# Side-chain swaps in a minibinder against a HigA family antidote protein

The target was a bacterial addiction module antidote protein of the HigA family.

Target sequence: MNDRLDNIHPGEILQEEFLLPMGISAYKLSKDLHIPQTRISQIVKGNRRITADTALRLSAYFGTSPQFWLGLQDDYDLEEQEFILEDELKTIHKEQRSF

Starting binder sequence: HKSAAERTFEKMMRRYDVYGLLDEVEDEELVEELREIIEALEDPDISPEEYLKTFIQFVDVLNMVMKAYEKQLAARQ

All structures and outcomes described here came from computation, and none was measured in the laboratory.

## 1. Swaps at positions 5, 11, 55 and 60

The first design changed binder Ala5 to Ser, Lys11 to Arg, Phe55 to Val and Asp60 to Ile, and in silico it greatly underperformed the starting binder, which remained the baseline.

In the baseline, Ala5 hydrogen-bonded through its backbone to target Glu17, while Lys11 bonded to the backbone of target Asp6, lay against target Ile8 and formed a salt bridge with target Glu79. On the binder's fourth helix, Phe55 met target Ile13 and Phe68, and Asp60 hydrogen-bonded to target Ser65. The new design could not be placed reliably on the target, and no one swap could be blamed.

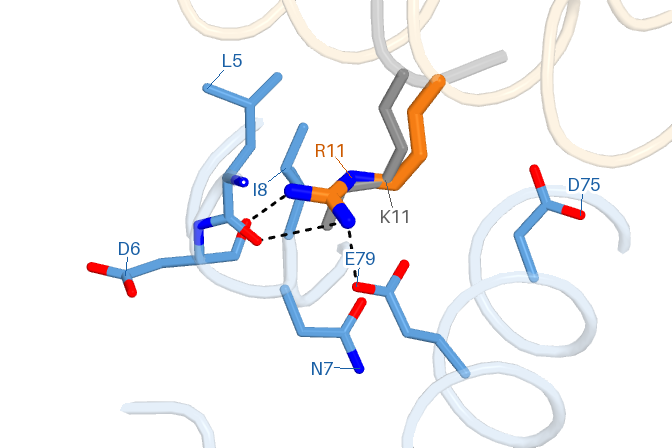
Binder Lys11 to Arg, with the old side chain in gray, the new one in orange and target residues, including Asp6, Ile8 and Glu79, in blue. These views use one predicted model apiece and draw its polar contacts as dashes; the description keeps to bonds found in a majority of the models.

## 2. A swap at position 4

Changing binder Ala4 to Val was predicted to boost binding. Alanine, in the first helix, had touched target Glu12 and made backbone hydrogen bonds to target Glu16 and Glu17. Valine kept the bond to Glu17 and nestled among target Ile8, Glu12, Ile13, Glu16 and Glu17. Its branched, nonpolar side chain probably filled space beside the isoleucines that a methyl group could not reach. This design became the baseline.

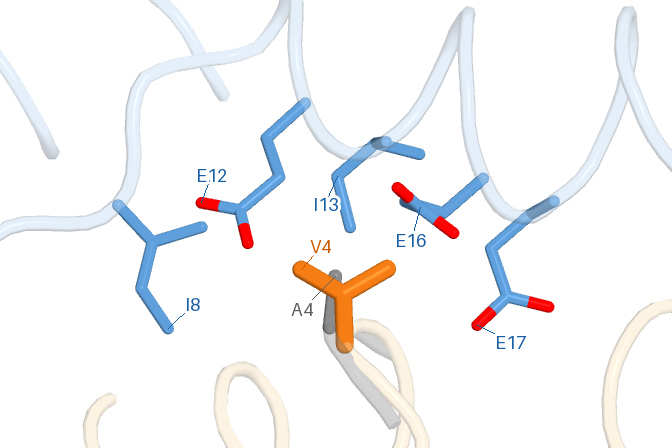
Binder Ala4 to Val, with target Ile8, Glu12, Ile13, Glu16 and Glu17.

## 3. Swaps at positions 3, 7, 15 and 16

Binder Ser3 to Thr, Arg7 to Pro, Arg15 to Ala and Tyr16 to Ile were together strongly disfavored by the calculation. The first helix lost the salt bridges from Arg7 to target Glu12 and from Arg15 to target Asp75 and Glu82, along with the hydrogen bond from Tyr16 to Asp75. Binder Thr3 made no lasting contact.

The binder also shifted, bringing its Thr8 onto target Glu17 and drawing its Val4 away from target Glu12, Ile13 and Glu16. Losing polar partners for an acidic surface plausibly hurt, as might placing proline in a helix. The baseline stood.

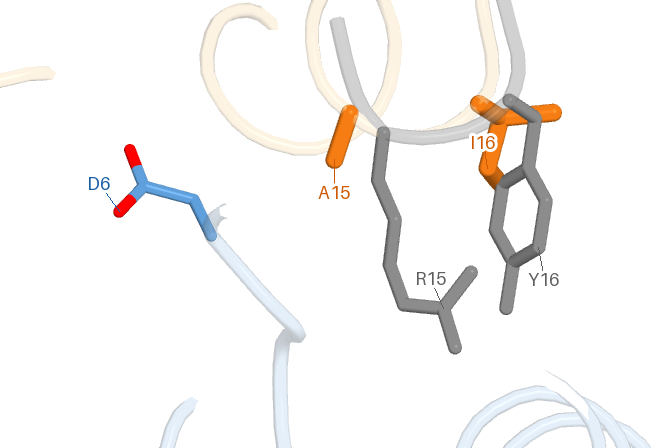
Binder Arg15 to Ala and Tyr16 to Ile, with target Asp6 and the old binder overlaid on the new pose.

## 4. A swap at position 40

Swapping binder Ala40 to Lys left predicted binding about the same. The position lay in the third helix, where neither residue made a stable contact with the target, so the added charge apparently had no partner there. The swap was not kept.

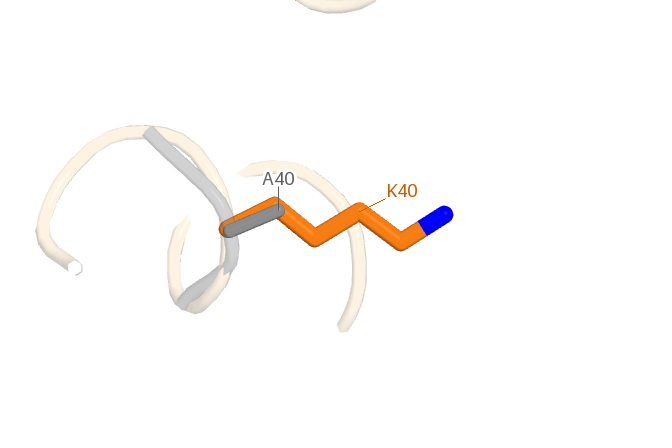
Binder Ala40 to Lys, with no target residue near enough to show.

## 5. A swap at position 39

The calculation was essentially indifferent to changing binder Glu39 to Lys. This third-helix position did not engage the target before or after. Even a charge reversal seemed to offer nothing away from the interface, and the baseline kept Glu39.

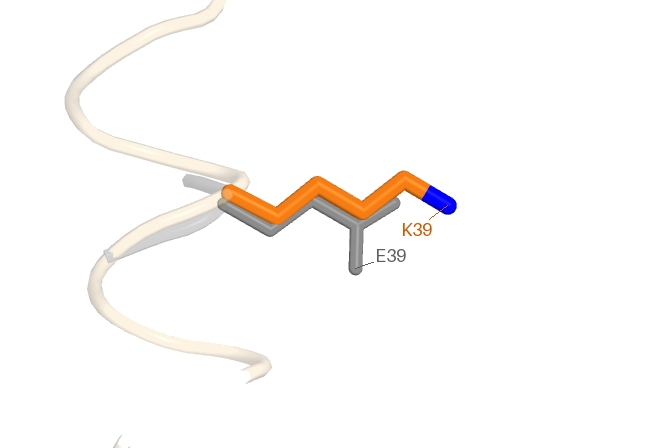
Binder Glu39 to Lys, with no target residue within drawing range.

## 6. Swaps at positions 4, 16, 63 and 77

A design combining binder Val4 to His, Tyr16 to Thr, Asn63 to Leu and Gln77 to Val underperformed by a wide margin in silico. His4 gained a hydrogen bond to target Glu12 but lost target Ile13 and Glu17, and binder Arg7 lost its salt bridge to Glu12. The short Thr16 no longer reached target Asp75, and Val77 gave up a faint contact with the target's tail.

New packing appeared, including binder Leu63 against target Gln67 and binder Phe55 against target Leu72. The losses along the first helix may have outweighed it, and none of the swaps was retained.

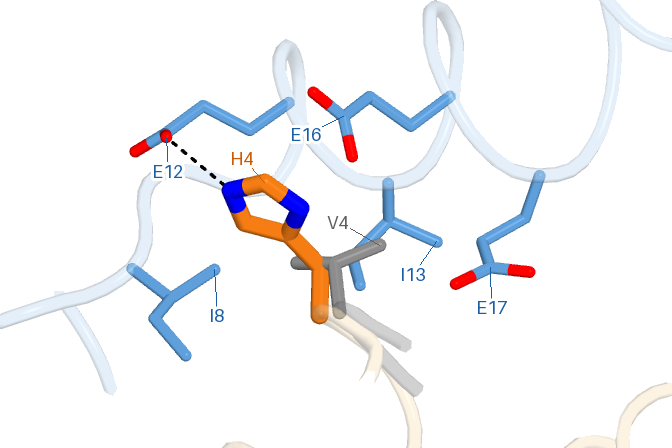
Binder Val4 to His, with target Ile8, Glu12, Ile13, Glu16 and Glu17.

## 7. Swaps at positions 3, 12, 55 and 77

Changing binder Ser3 to Met, Met12 to Gln, Phe55 to Ile and Gln77 to Ala was predicted to diminish binding sharply. Gln12 gained a hydrogen bond to target Asp75, while positions 3 and 77 had only marginal contacts to lose. The clearest loss was at position 55: phenylalanine had rested against target Ile13 and Phe68, whereas isoleucine only grazed Phe68. A smaller, branched side chain may have been a poor substitute for the ring, consistent with Val55 in design 1, though neither swap was tested alone. The baseline was unchanged.

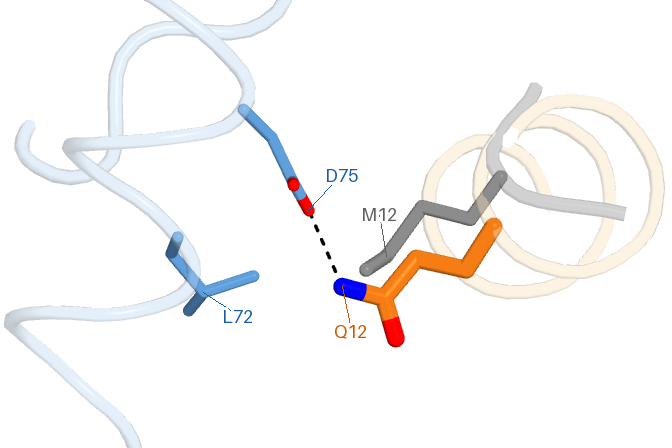
Binder Met12 to Gln, with target Leu72 and Asp75.

## 8. Swaps at positions 4, 5, 8 and 16

With binder Val4 to Lys, Ala5 to Arg, Thr8 to Met and Tyr16 to Asn, the next design was heavily disfavored by the calculation. Lys4 and Arg5 formed salt bridges with target Glu12 and Glu17, respectively, and Met8 settled against target Ile8 and Leu72. However, valine's broad packing vanished, Asn16 scarcely reached target Asp75, and binder Arg7 switched from target Glu12 to target Asp6. The new charge pairs apparently could not make up for what was lost, and the design was dropped.

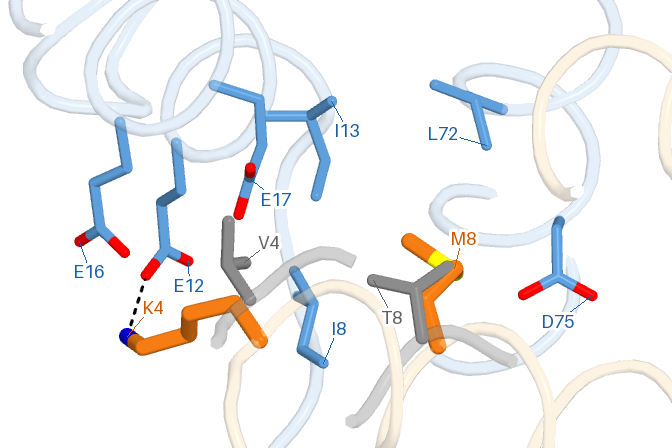
Binder Val4 to Lys and Thr8 to Met, with target residues including Ile8, Glu12, Ile13 and Leu72.

## 9. Swaps at positions 3, 12, 14 and 36

A design combining binder Ser3 to Arg, Met12 to Leu, Arg14 to Glu and Glu36 to Ala outperformed the baseline in silico. In the loop before the first helix, Arg3 formed a salt bridge with target Glu17, which serine had only brushed. Leu12 sat against target Asp75, where methionine had made light contact. Glu14 lost a faint touch on target Leu5, and position 36 stayed out of the interface.

The contacts of Arg3 and Leu12 offered the likeliest explanation, but no swap was isolated. All four entered the new baseline alongside Val4.

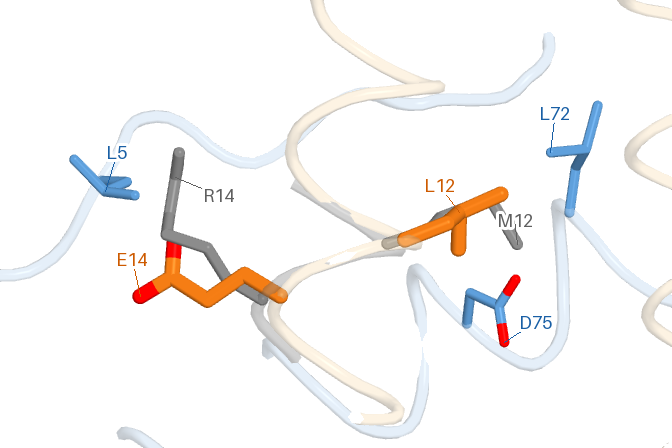
Binder Met12 to Leu and Arg14 to Glu, with target Leu5, Leu72 and Asp75.

## 10. A swap at position 4

On its own, binder Val4 to Lys was predicted to diminish binding. Lysine kept the backbone bond to target Glu17 and formed a salt bridge with target Glu12, but binder Arg7 lost its own bridge to that residue. Binder positions 4 and 8 also both lost contact with target Ile13. The swap seemed to exchange one charge pair for another at the cost of nonpolar packing, and Val4 stayed.

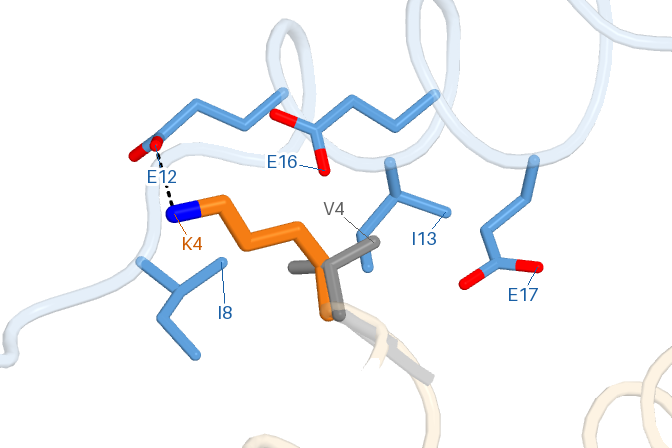
Binder Val4 to Lys, with target Ile8, Glu12, Ile13, Glu16 and Glu17.

## 11. A swap at position 16

The design changing binder Tyr16 to His roughly matched the baseline in silico. Histidine preserved the hydrogen bond to target Asp75, though not tyrosine's packing. Elsewhere, binder Arg15 gained a salt bridge to Asp75 and binder Asn63 bonded to the backbone of target Gln67, while Val4 lost target Ile8. Another hydrogen-bonding ring thus appeared adequate, but the baseline retained tyrosine.

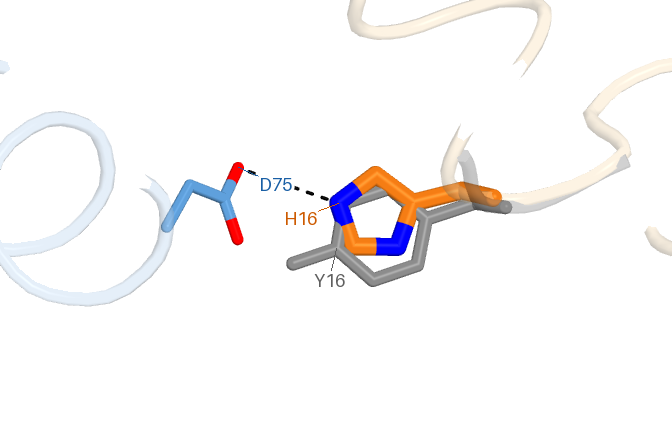
Binder Tyr16 to His, with target Asp75.

## 12. Swaps at positions 7, 11, 60 and 77

Binder Arg7 to Pro, Lys11 to Tyr, Asp60 to Met and Gln77 to Glu together underperformed severely in silico. No dependable complex emerged, so the new contacts were unknown. The swaps removed the side chains that had paired with target Glu12, Glu79 and Ser65, whereas Gln77 had merely skimmed target Phe99. Proline, which lacks a backbone amide hydrogen, may also have disturbed the first helix. These causes could not be separated, and the baseline held.

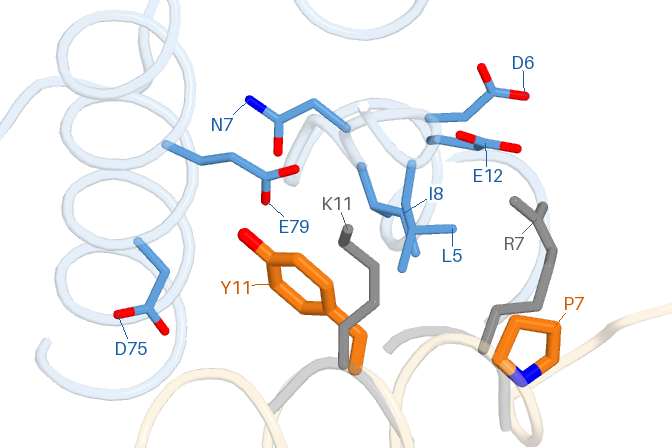
Binder Lys11 to Tyr and Arg7 to Pro, overlaid on the earlier pose, with target residues including Asp6, Ile8, Glu12 and Glu79.

## 13. A swap at position 56

Changing binder Ile56 to Glu was strongly disfavored by the calculation. From the fourth helix, isoleucine had pressed against target Phe18, Thr64 and Phe68. With glutamate, the binder's position became uncertain. Burying a carboxylate against a largely nonpolar patch strips away its water without supplying a countercharge, which probably explained the result. Ile56 was kept.

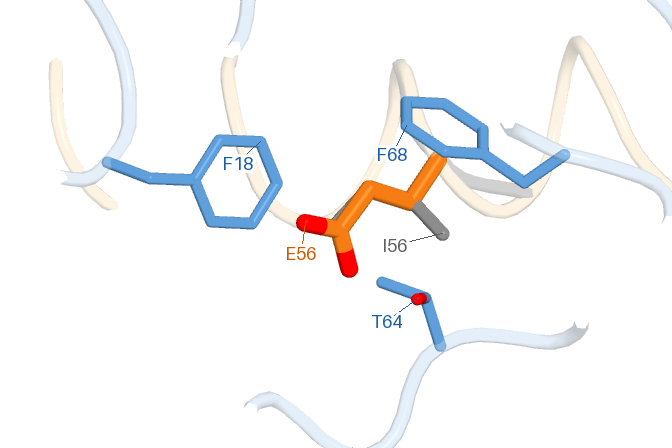
Binder Ile56 to Glu, overlaid on the earlier pose, with target Phe18, Thr64 and Phe68.

## 14. Swaps at positions 4, 16, 52 and 63

Swapping binder Val4 to Arg, Tyr16 to Glu, Leu52 to Ser and Asn63 to Phe was predicted to diminish binding greatly. Arg4 formed salt bridges with target Glu12 and Glu16 but lost target Ile13, and binder Arg7 again lost Glu12. Glu16 put a negative charge beside target Asp75, a likely repulsion. Ser52 hydrogen-bonded to target Glu17 but gave up leucine's contact with target Phe18, and Phe63 hardly met target Gln67. Several of these changes could have contributed, and none was carried forward.

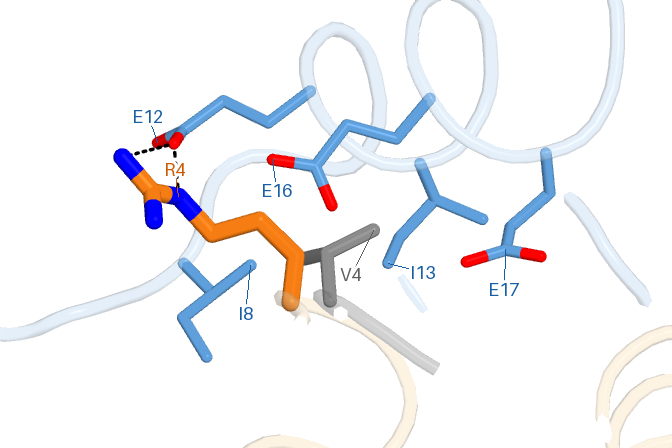
Binder Val4 to Arg, with target Ile8, Glu12, Ile13, Glu16 and Glu17.

## 15. A swap at position 15

Binder Arg15 to Met made little difference to predicted binding. The salt bridge to target Glu82 disappeared, but methionine lay against target Asp75 and Leu78. Packing by a long, flexible side chain may have offset the lost charge pair. The baseline kept arginine.

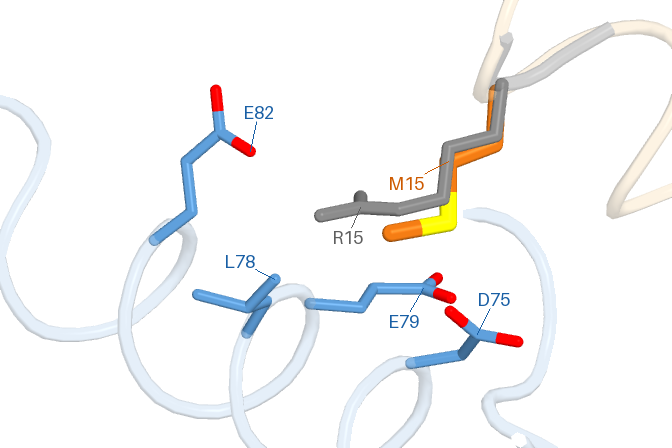
Binder Arg15 to Met, with target Asp75, Leu78, Glu79 and Glu82.

## 16. A swap at position 60

The design changing binder Asp60 to Gln underperformed drastically in silico. Aspartate had hydrogen-bonded to Ser65 in a target loop, and with glutamine no trustworthy arrangement of the complex was found. Because glutamine can also form hydrogen bonds, aspartate's shorter reach or negative charge was probably important. This agreed with the designs carrying Ile60 or Met60, and Asp60 stayed.

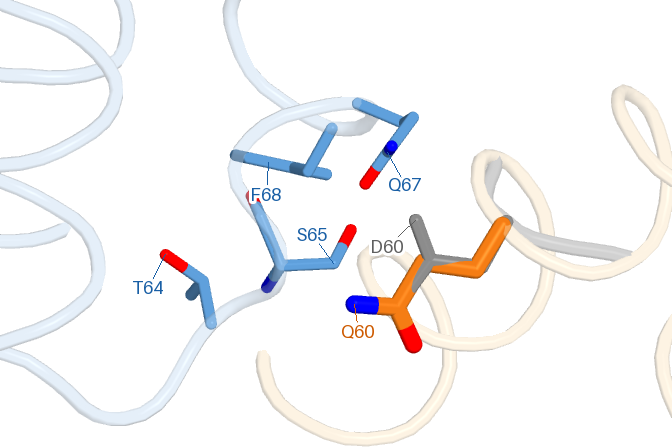
Binder Asp60 to Gln, overlaid on the earlier pose, with target Thr64, Ser65, Gln67 and Phe68.

## What the predictions favored

Design 9 was the best overall and far outperformed the starting binder in silico. It carried Ser3 to Arg, Ala4 to Val, Met12 to Leu, Arg14 to Glu and Glu36 to Ala, and its interface was modelled with confidence.

Final binder sequence: HKRVAERTFEKLMERYDVYGLLDEVEDEELVEELRAIIEALEDPDISPEEYLKTFIQFVDVLNMVMKAYEKQLAARQ

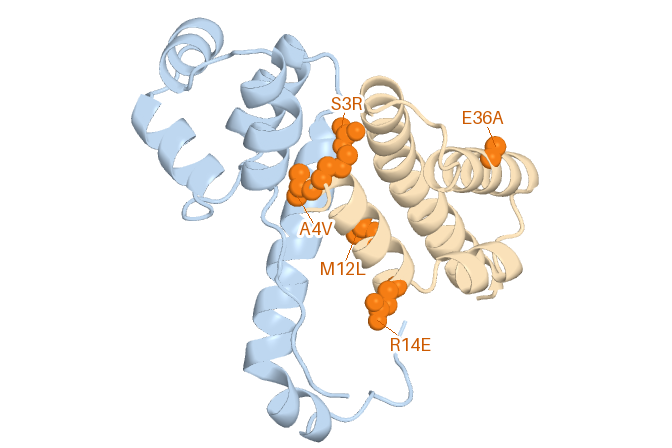
The final complex, with the target in pale blue, the binder in pale orange and side chains that differ from the start as orange spheres.

On the binder's first helix, the predictions favored a compact, nonpolar valine at position 4, beside target Ile8 and Ile13. Around it, binder Arg3, Arg7 and Lys11 paired with target Glu17, Glu12 and Glu79, respectively, and Leu12 met target Asp75, although their separate contributions were untested. Position 16 accepted tyrosine or histidine as a hydrogen-bond partner for target Asp75, and position 15 accepted arginine or methionine.

On the fourth helix, the favored design set nonpolar Leu52, Phe55, Ile56 and Val59 against the patch around target Phe18 and Phe68, with Asp60 bonded to target Ser65. The evidence there was strongest for Ile56 and Asp60.

The predictions argued against glutamate at binder position 56, replacing Asp60, and trading Val4 for a long, charged residue. Combined swaps also cast doubt on proline at position 7, smaller residues at 55, and short or acidic ones at 16. Adding positive charge at positions 39 or 40, away from the target, brought no predicted benefit.